The target was a HEPN domain protein from Lachnospiraceae: MDKEMQELLKYRFDRAVETLEVAKELYASGKFRDSNNRSYYAAFYAIKAIYTIRGLDFKKHKTLLANFNKEYVATEIFPREIGRKISTLALIREQSDYNDFYMASKQESQQQVEIAEELITLVREYLNKEGYIV

The starting nanobody, numbered sequentially along its chain, was: EVQLVESGGGLVQPGRSLTLSCAASGFTSSIRYMTWYRQAPGKQRELVAFILILQKYYADSVKGRFTISRDNAKNSIYLQMNSLRPEDTALYYCAAKHVGLLSSEGETDYWGQGTQVTVSS

Structure prediction before any mutation:
């Protein structure tokens, strides 16, 4: 195992975990739009961490999510349900960021935090199974 | 167990600055992030700022005026408060968050007793 790759992977995964912690704090403080944004980015950074193993860094969100769905969800390396949940995170984040009239609810934001946490848990399990310490 | 002690509060005139300190002692290696909250009389406690290893956050009402920082050697965080306004008058609390990665892990918050900041002419 490449020590430099392990360190980069740990850094990127830890960024996902920190971002989830931000989402949780914002949710607890009633900042639902901001929490939705951070839940999405927590998931995004977790998926980016997976691609670190292959030396890939997709800058465009759609490209990252499309490749993850094709390579890891459609193949059932990750549960098929997670693909739909990630799509929900992306949609709710777009509404929260760009729709001035969007009313982010507590229940909705709780769901986004839970989805992001579920994905990060699955990513941790996958990376550990692949021999990486995270 | 973590103990938190806030200091640096006081009475200041509008437009002046204050630096709050929060010193953590005890089992501090378990702390995931630290947060400043404030509570004015008759109002609910509100988030002011928090600091993690990689990231910082500021409430909109203080962004640009307050700065959170950390001194790992002293297990302390600070809140530099510039351009203080009467609306910043509150009891300021430090909290240390011991949040597990998974929702099923144990979670315990540690709180300080608070330090009073009063901004008035």
């Amino acid at each position: 195992m490449d020590k430099e790759m392990q360190e980069l992977l740990k850094y990127r995964f830890d960024r996902a975990v920190e971002t989830l912690e931000v989402a949780k704090e914002l949710y607890a403080s009633g900042k639902f739009r901001d929490s939705n944004n951070r839940s999405y980015y927590a998931a995004f950074y977790a998926i980016k961490a997976i691609y670190t193993i292959r030396g890939l860094d997709f800058k465009k969100h759609k490209t990252l999510l499309a490749n993850f769905n094709k390579e890891y969800v459609a193949t059932e390396i990750f549960p098929r349900e997670i693909g739909r949940k990630i799509s929900t995170l992306a949609l709710i984040r777009e509404q929260s960021d760009y729709n001035d009239f969007y009313m982010a609810s507590k229940q909705e934001s709780q769901q986004q935090v839970e989805i992001a946490e579920e994905l990060i848990t699955l990513v941790r399990e996958y990376l550990n199974k692949e021999g990486y310490i995270v | 167990e973590v103990q938190l002690v806030e200091s640096g509060g006081g009475l200041v005139q509008p437009g002046r600055s204050l630096t709050l300190s929060c010193a953590a002692s005890g089992f501090t290696s378990s702390i995931r992030y630290m947060t400043w909250y404030r509570q004015a009389p008759g109002k609910q406690r509100e988030l002011v700022a928090f600091i993690l290893i990689l990231q910082k956050y500021y409430a909109d009402s203080v962004k640009g005026r307050f700065t959170i920082s950390r001194d790992n050697a002293k297990n302390s965080i600070y809140l530099q408060m510039n351009s203080l306004r009467p609306e910043d008058t509150a009891l300021y609390y430090c909290a240390a968050k011991h949040v597990g990665l998974l929702s099923s892990e144990g979670e315990t918050d540690y709180w300080g007793q608070g330090t009073q900041v009063t901004v008035s002419s």

None of these binders was made or assayed, so all structures and binding outcomes are computed predictions.

## Candidate 1: position 53

Upon I53S, the complex was predicted to form far less readily than with the starting design, which remained the template. Ile53 in CDR2 had hydrogen-bonded to the target's Glu18 through its backbone, and the mutant could not be placed reliably. Serine can make the same backbone bond, so that contact did not explain the loss.

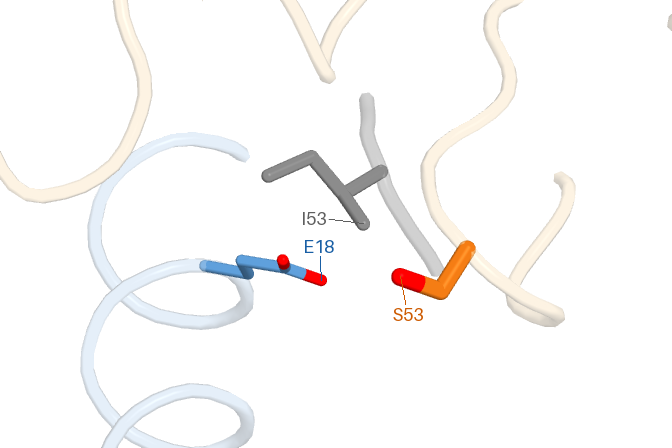
I53S beside target Glu18, with the old side chain gray, the new one orange and the target blue. The close-ups each come from a single predicted structure, whose polar contacts are dashed; only those that persist from model to model count as bonds in the text.

## Candidate 2: positions 52 and 53

With L52I/I53L in place, modelled engagement of the target was far worse than the template's. The binder's Leu52 had rested against target Glu18 and Val22, but no dependable binding mode emerged for the mutant. Both mutations preserved hydrophobicity, suggesting that side-chain shape mattered at one or both positions.

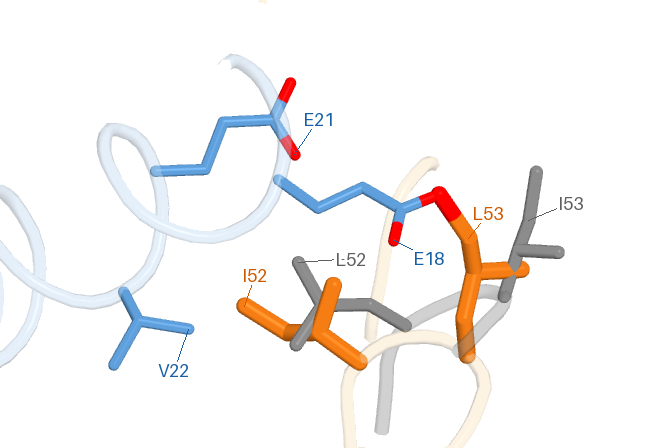
L52I/I53L with target Glu18, Glu21 and Val22.

## Candidate 3: position 54

The binding prediction for L54E was a large loss. The binder's Leu54 had lain against target Tyr11, Arg15 and Glu18, with a backbone hydrogen bond to the last. The mutant's placement was uncertain. This template may have been unable to absorb both the lost packing and a negative charge near target Glu18.

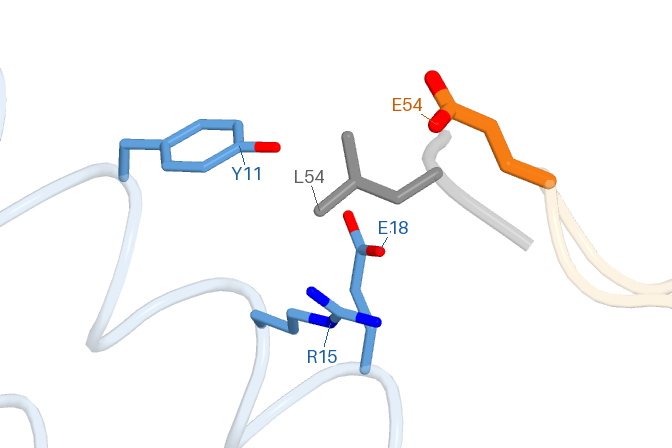
L54E with target Tyr11, Arg15 and Glu18.

## Candidate 4: positions 102 and 105

After L102G/E105L, the binder was predicted to hold the target more tightly, and it became the template. In CDR3, Glu105 had made no lasting contact, whereas Leu105 settled against target Lys24, Tyr27, Gln110 and Val113. The binder's Gly102 traded leucine's contact with target Thr121 for a backbone hydrogen bond to Glu117.

Elsewhere, binder Ser103 gained hydrogen bonds to target Glu21 and Lys24, binder Lys97 replaced Arg32 as that glutamate's salt-bridge partner, and binder Leu52 left target Val22. Covering a new patch with leucine plausibly helped, although neither mutation was tried alone.

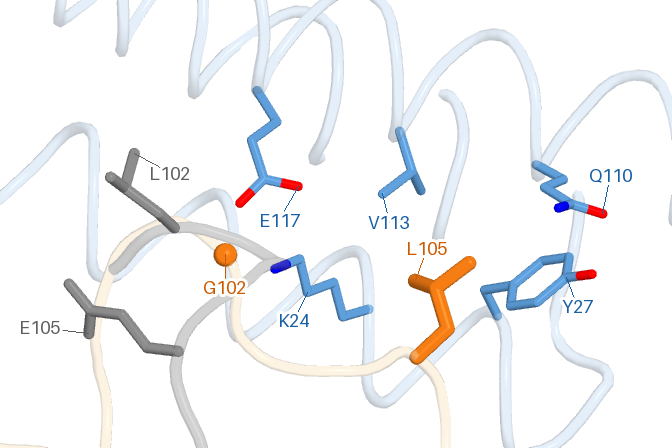
L102G/E105L, with the old binder overlaid on the new pose, beside target Lys24, Tyr27, Gln110, Val113 and Glu117.

## Candidate 5: positions 57 and 103

Upon Y57F/S103T, the complex was expected to form less readily, and the pair was dropped. The binder's Phe57 kept tyrosine's contact with target Leu26. Its Thr103 still bonded to target Lys24 but lacked serine's bond to Glu21, while its Leu101 came away from target Val17. These CDR3 losses may have been responsible, but the missing tyrosine hydroxyl could not be excluded.

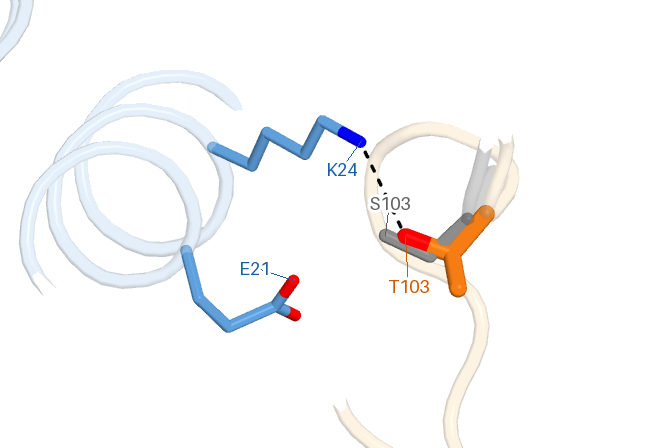
S103T with target Glu21 and Lys24.

## Candidate 6: positions 54 and 102

With L54E/G102F in place, predicted engagement fell far below the template's. Binder Leu54 had covered target Tyr11, Asp14, Arg15 and Glu18, and binder Gly102 had bonded to target Glu117. The mutant gave no trustworthy arrangement to inspect. Since L54E had already been costly alone, the result said little about phenylalanine.

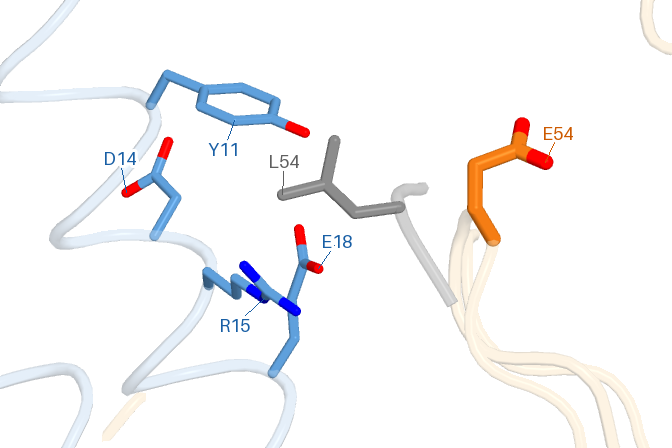
L54E with target Tyr11, Asp14, Arg15 and Glu18.

## Candidate 7: position 53

The computed verdict on I53S, now on the L102G/E105L template, was a loss. The binder's Ile53 had again offered only a backbone bond to target Glu18, and the mutant's position was again unresolved, leaving the cause unclear.

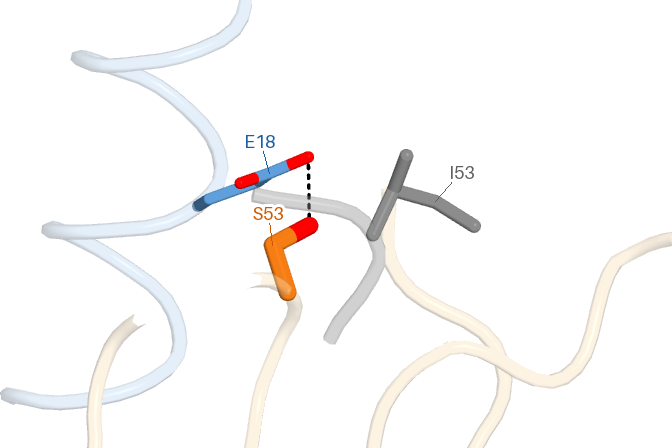
I53S beside target Glu18.

## Candidate 8: position 33

After Y33F, the modelled hold on the target was far tighter, and the mutation joined the template. Tyr33 in CDR1 had contacted target Glu21 and Glu25, hydrogen-bonding to the latter. Phenylalanine gave up that bond, kept both contacts and added target Val22.

Binder Leu52 also returned to Val22, and at target Glu25 the binder gained a salt bridge from Lys97 while losing contact from Leu47. Removing the hydroxyl may have allowed closer nonpolar packing and left the carboxylate free to pair with lysine.

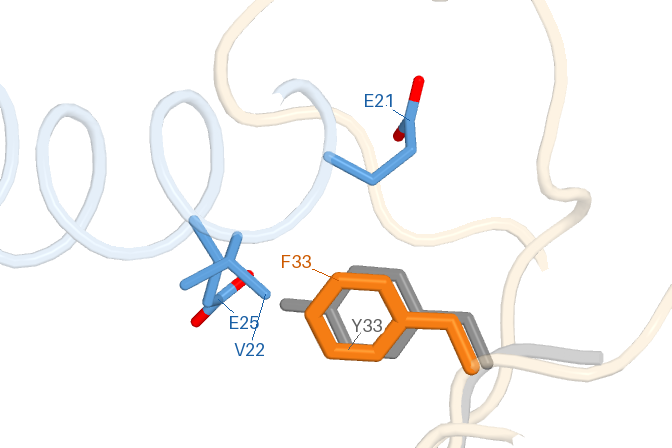
Y33F with target Glu21, Val22 and Glu25.

## Candidate 9: positions 53 and 54

Upon I53S/L54E, the complex was predicted to form more readily, and both mutations were carried forward. Binder Ser53 hydrogen-bonded to target Glu18 in place of isoleucine's backbone bond. Binder Glu54 lost leucine's contacts and sat near that same glutamate, like charge against like.

The binder's Arg32, however, gained packing and a salt bridge with target Glu18. Its Gln55 released Glu18 and took over from Leu52 against target Val22. Each mutation had hurt alone on earlier templates, so the gain probably depended on their pairing, on the Y33F background, or on both.

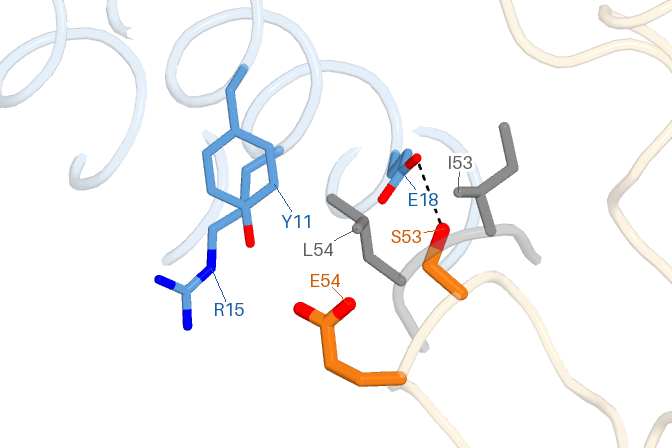
I53S/L54E with target Tyr11, Arg15 and Glu18.

## Candidate 10: position 33

With F33R in place, computed engagement was far worse than the template's. Binder Arg33 formed salt bridges with target Glu21 and Glu25 but lost the ring's packing against Glu21 and Val22. Two existing bridges also disappeared, from binder Arg32 to target Glu18 and from binder Lys97 to target Glu25. The arginine apparently just displaced other charge pairs, and added packing from binder Leu52 and Lys97 did not compensate.

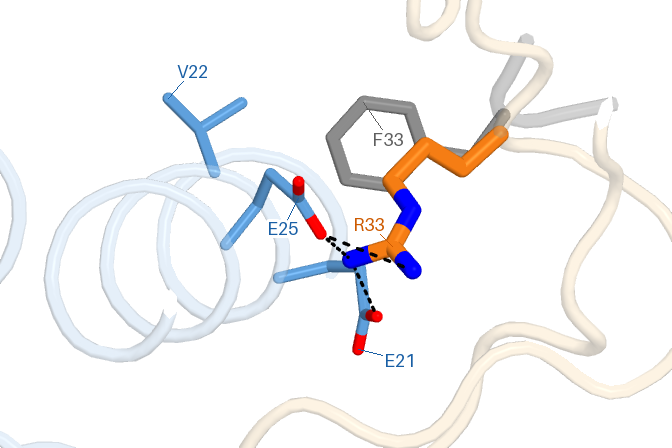
F33R with target Glu21, Val22 and Glu25.

## Candidate 11: position 53

The binding prediction for S53N was essentially no change, so the template kept serine. Asparagine preserved the hydrogen bond to target Glu18, suggesting that either small polar residue could serve in this setting.

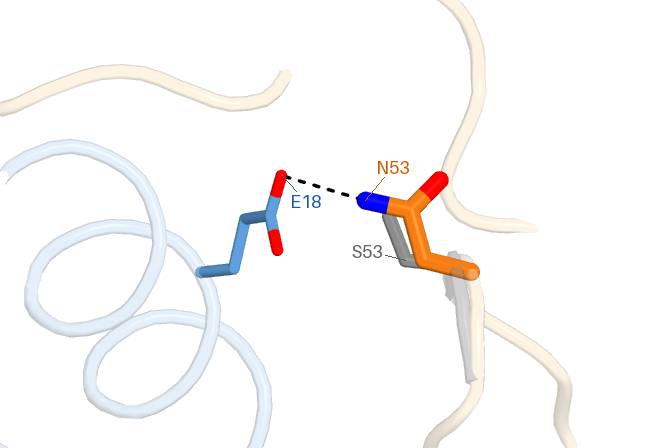
S53N beside target Glu18.

## Candidate 12: positions 32 and 55

After R32L/Q55L, the binder was expected to hold on more loosely than the template did. Its Leu32 had no stable contact where arginine had bridged to target Glu18. Its Leu55 lay against target Glu18 and Val22 but lost glutamine's hydrogen bonds to Thr19 and Arg38. Either polar loss could have outweighed a new bridge from binder Lys97 to target Glu21.

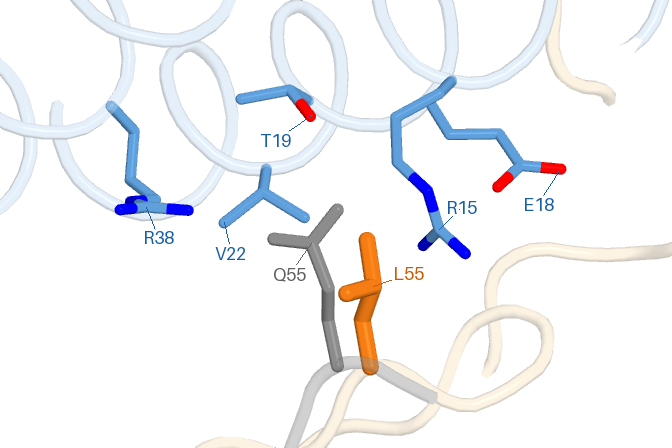
Q55L with target Arg15, Glu18, Thr19, Val22 and Arg38.

## Candidate 13: positions 99 and 100

Upon V99M/G100E, the modelled complex formed far less readily, and the template stood. Binder Met99 retained valine's contacts with target Glu18 and Glu21, while binder Arg32 lost its packing against Glu18. The binder's Gly100 had only grazed target Val17 and Glu21, and its replacement grazed Glu21 alone. Repulsion from this acidic helix was a plausible cause, as were lost loop flexibility and methionine's extra bulk.

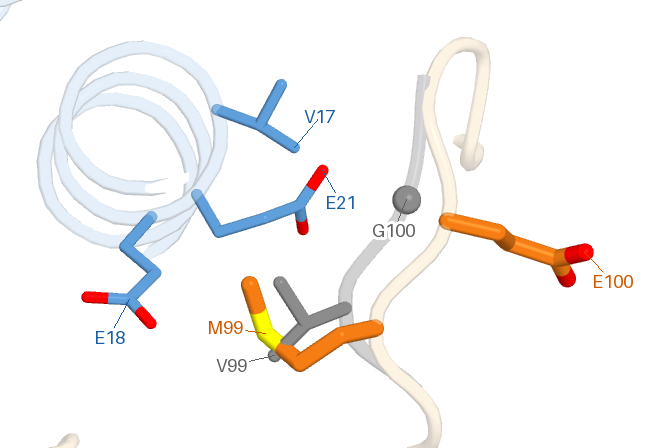
V99M/G100E with target Val17, Glu18 and Glu21.

## Candidate 14: positions 57 and 100

With Y57I/G100D in place, the target was predicted to be engaged far worse than by the template. Binder Tyr57 had contacted target Leu26 and Asp34, hydrogen-bonding to the latter, whereas isoleucine scarcely reached Leu26. Binder Asp100 stayed at the fringe of target Val17 and Glu21, again placing an acid near an acid. The binder also lost Gln55's bond to target Thr19 and Val99's contact with target Glu21. The two mutations' effects could not be separated.

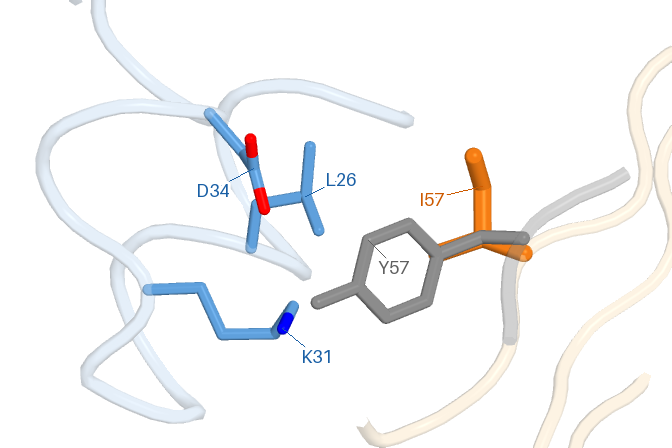
Y57I with target Leu26, Lys31 and Asp34.

## Candidate 15: position 50

The computed verdict on F50V was a large loss against the template. Phe50 in CDR2 had spanned target Val22, Glu25 and Leu26, while valine merely brushed Glu25. It was probably too short to fill that space, despite new contacts from binder Leu52, Gln55 and Lys97.

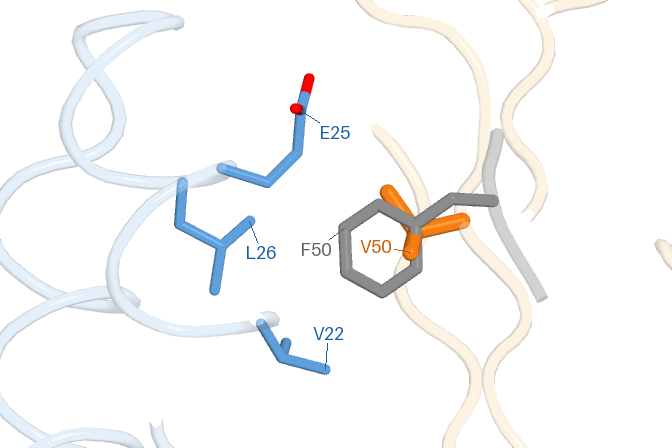
F50V with target Val22, Glu25 and Leu26.

## Final design and target preferences

Candidate 9, carrying Y33F/I53S/L54E/L102G/E105L, ranked best overall and was predicted to bind far better than the start, with a confidently modelled interface. Its sequence was: EVQLVESGGGLVQPGRSLTLSCAASGFTSSIRFMTWYRQAPGKQRELVAFILSEQKYYADSVKGRFTISRDNAKNSIYLQMNSLRPEDTALYYCAAKHVGLGSSLGETDYWGQGTQVTVSS

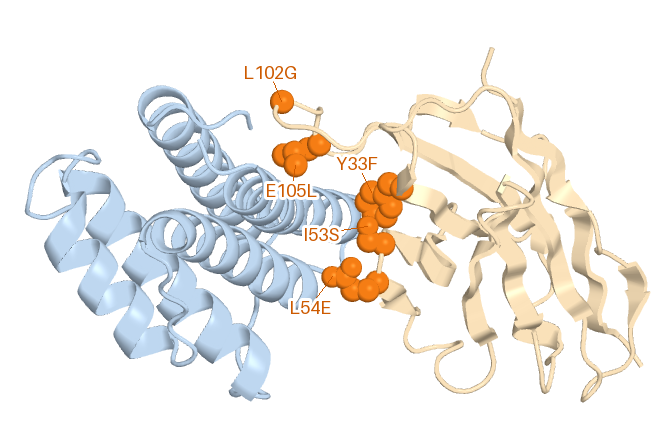
The whole final complex, with the target pale blue, the binder pale orange and side chains that differ from the start as orange spheres.

The predictions favored a binder that covered the target's helical Val22 and Leu26 with aromatic rings, supplied by Phe33, Phe50 and Tyr57. Single mutations supported the first two most directly. Around these rings, the target's glutamates were best met by basic or hydrogen-bonding binder residues: Arg32 and serine or asparagine at 53 for Glu18, Tyr37 and Lys97 for Glu25, and Ser103 for Glu21. Binder Gln55 added bonds to target Thr19 and Arg38.

In CDR3, the favored arrangement put Leu101 against target Val17, Ile120 and Arg124, the Gly102 backbone against target Glu117, and Leu105 on the patch around target Tyr27 and Val113.

The predictions disfavored shrinking binder position 50 or placing arginine or tyrosine at 33. On evidence from paired mutations only, they also argued against acids at 100 and leucines at 32 and 55. Ser53 and Glu54 were favored only together in a binder carrying Phe33, so neither should be assumed to help alone.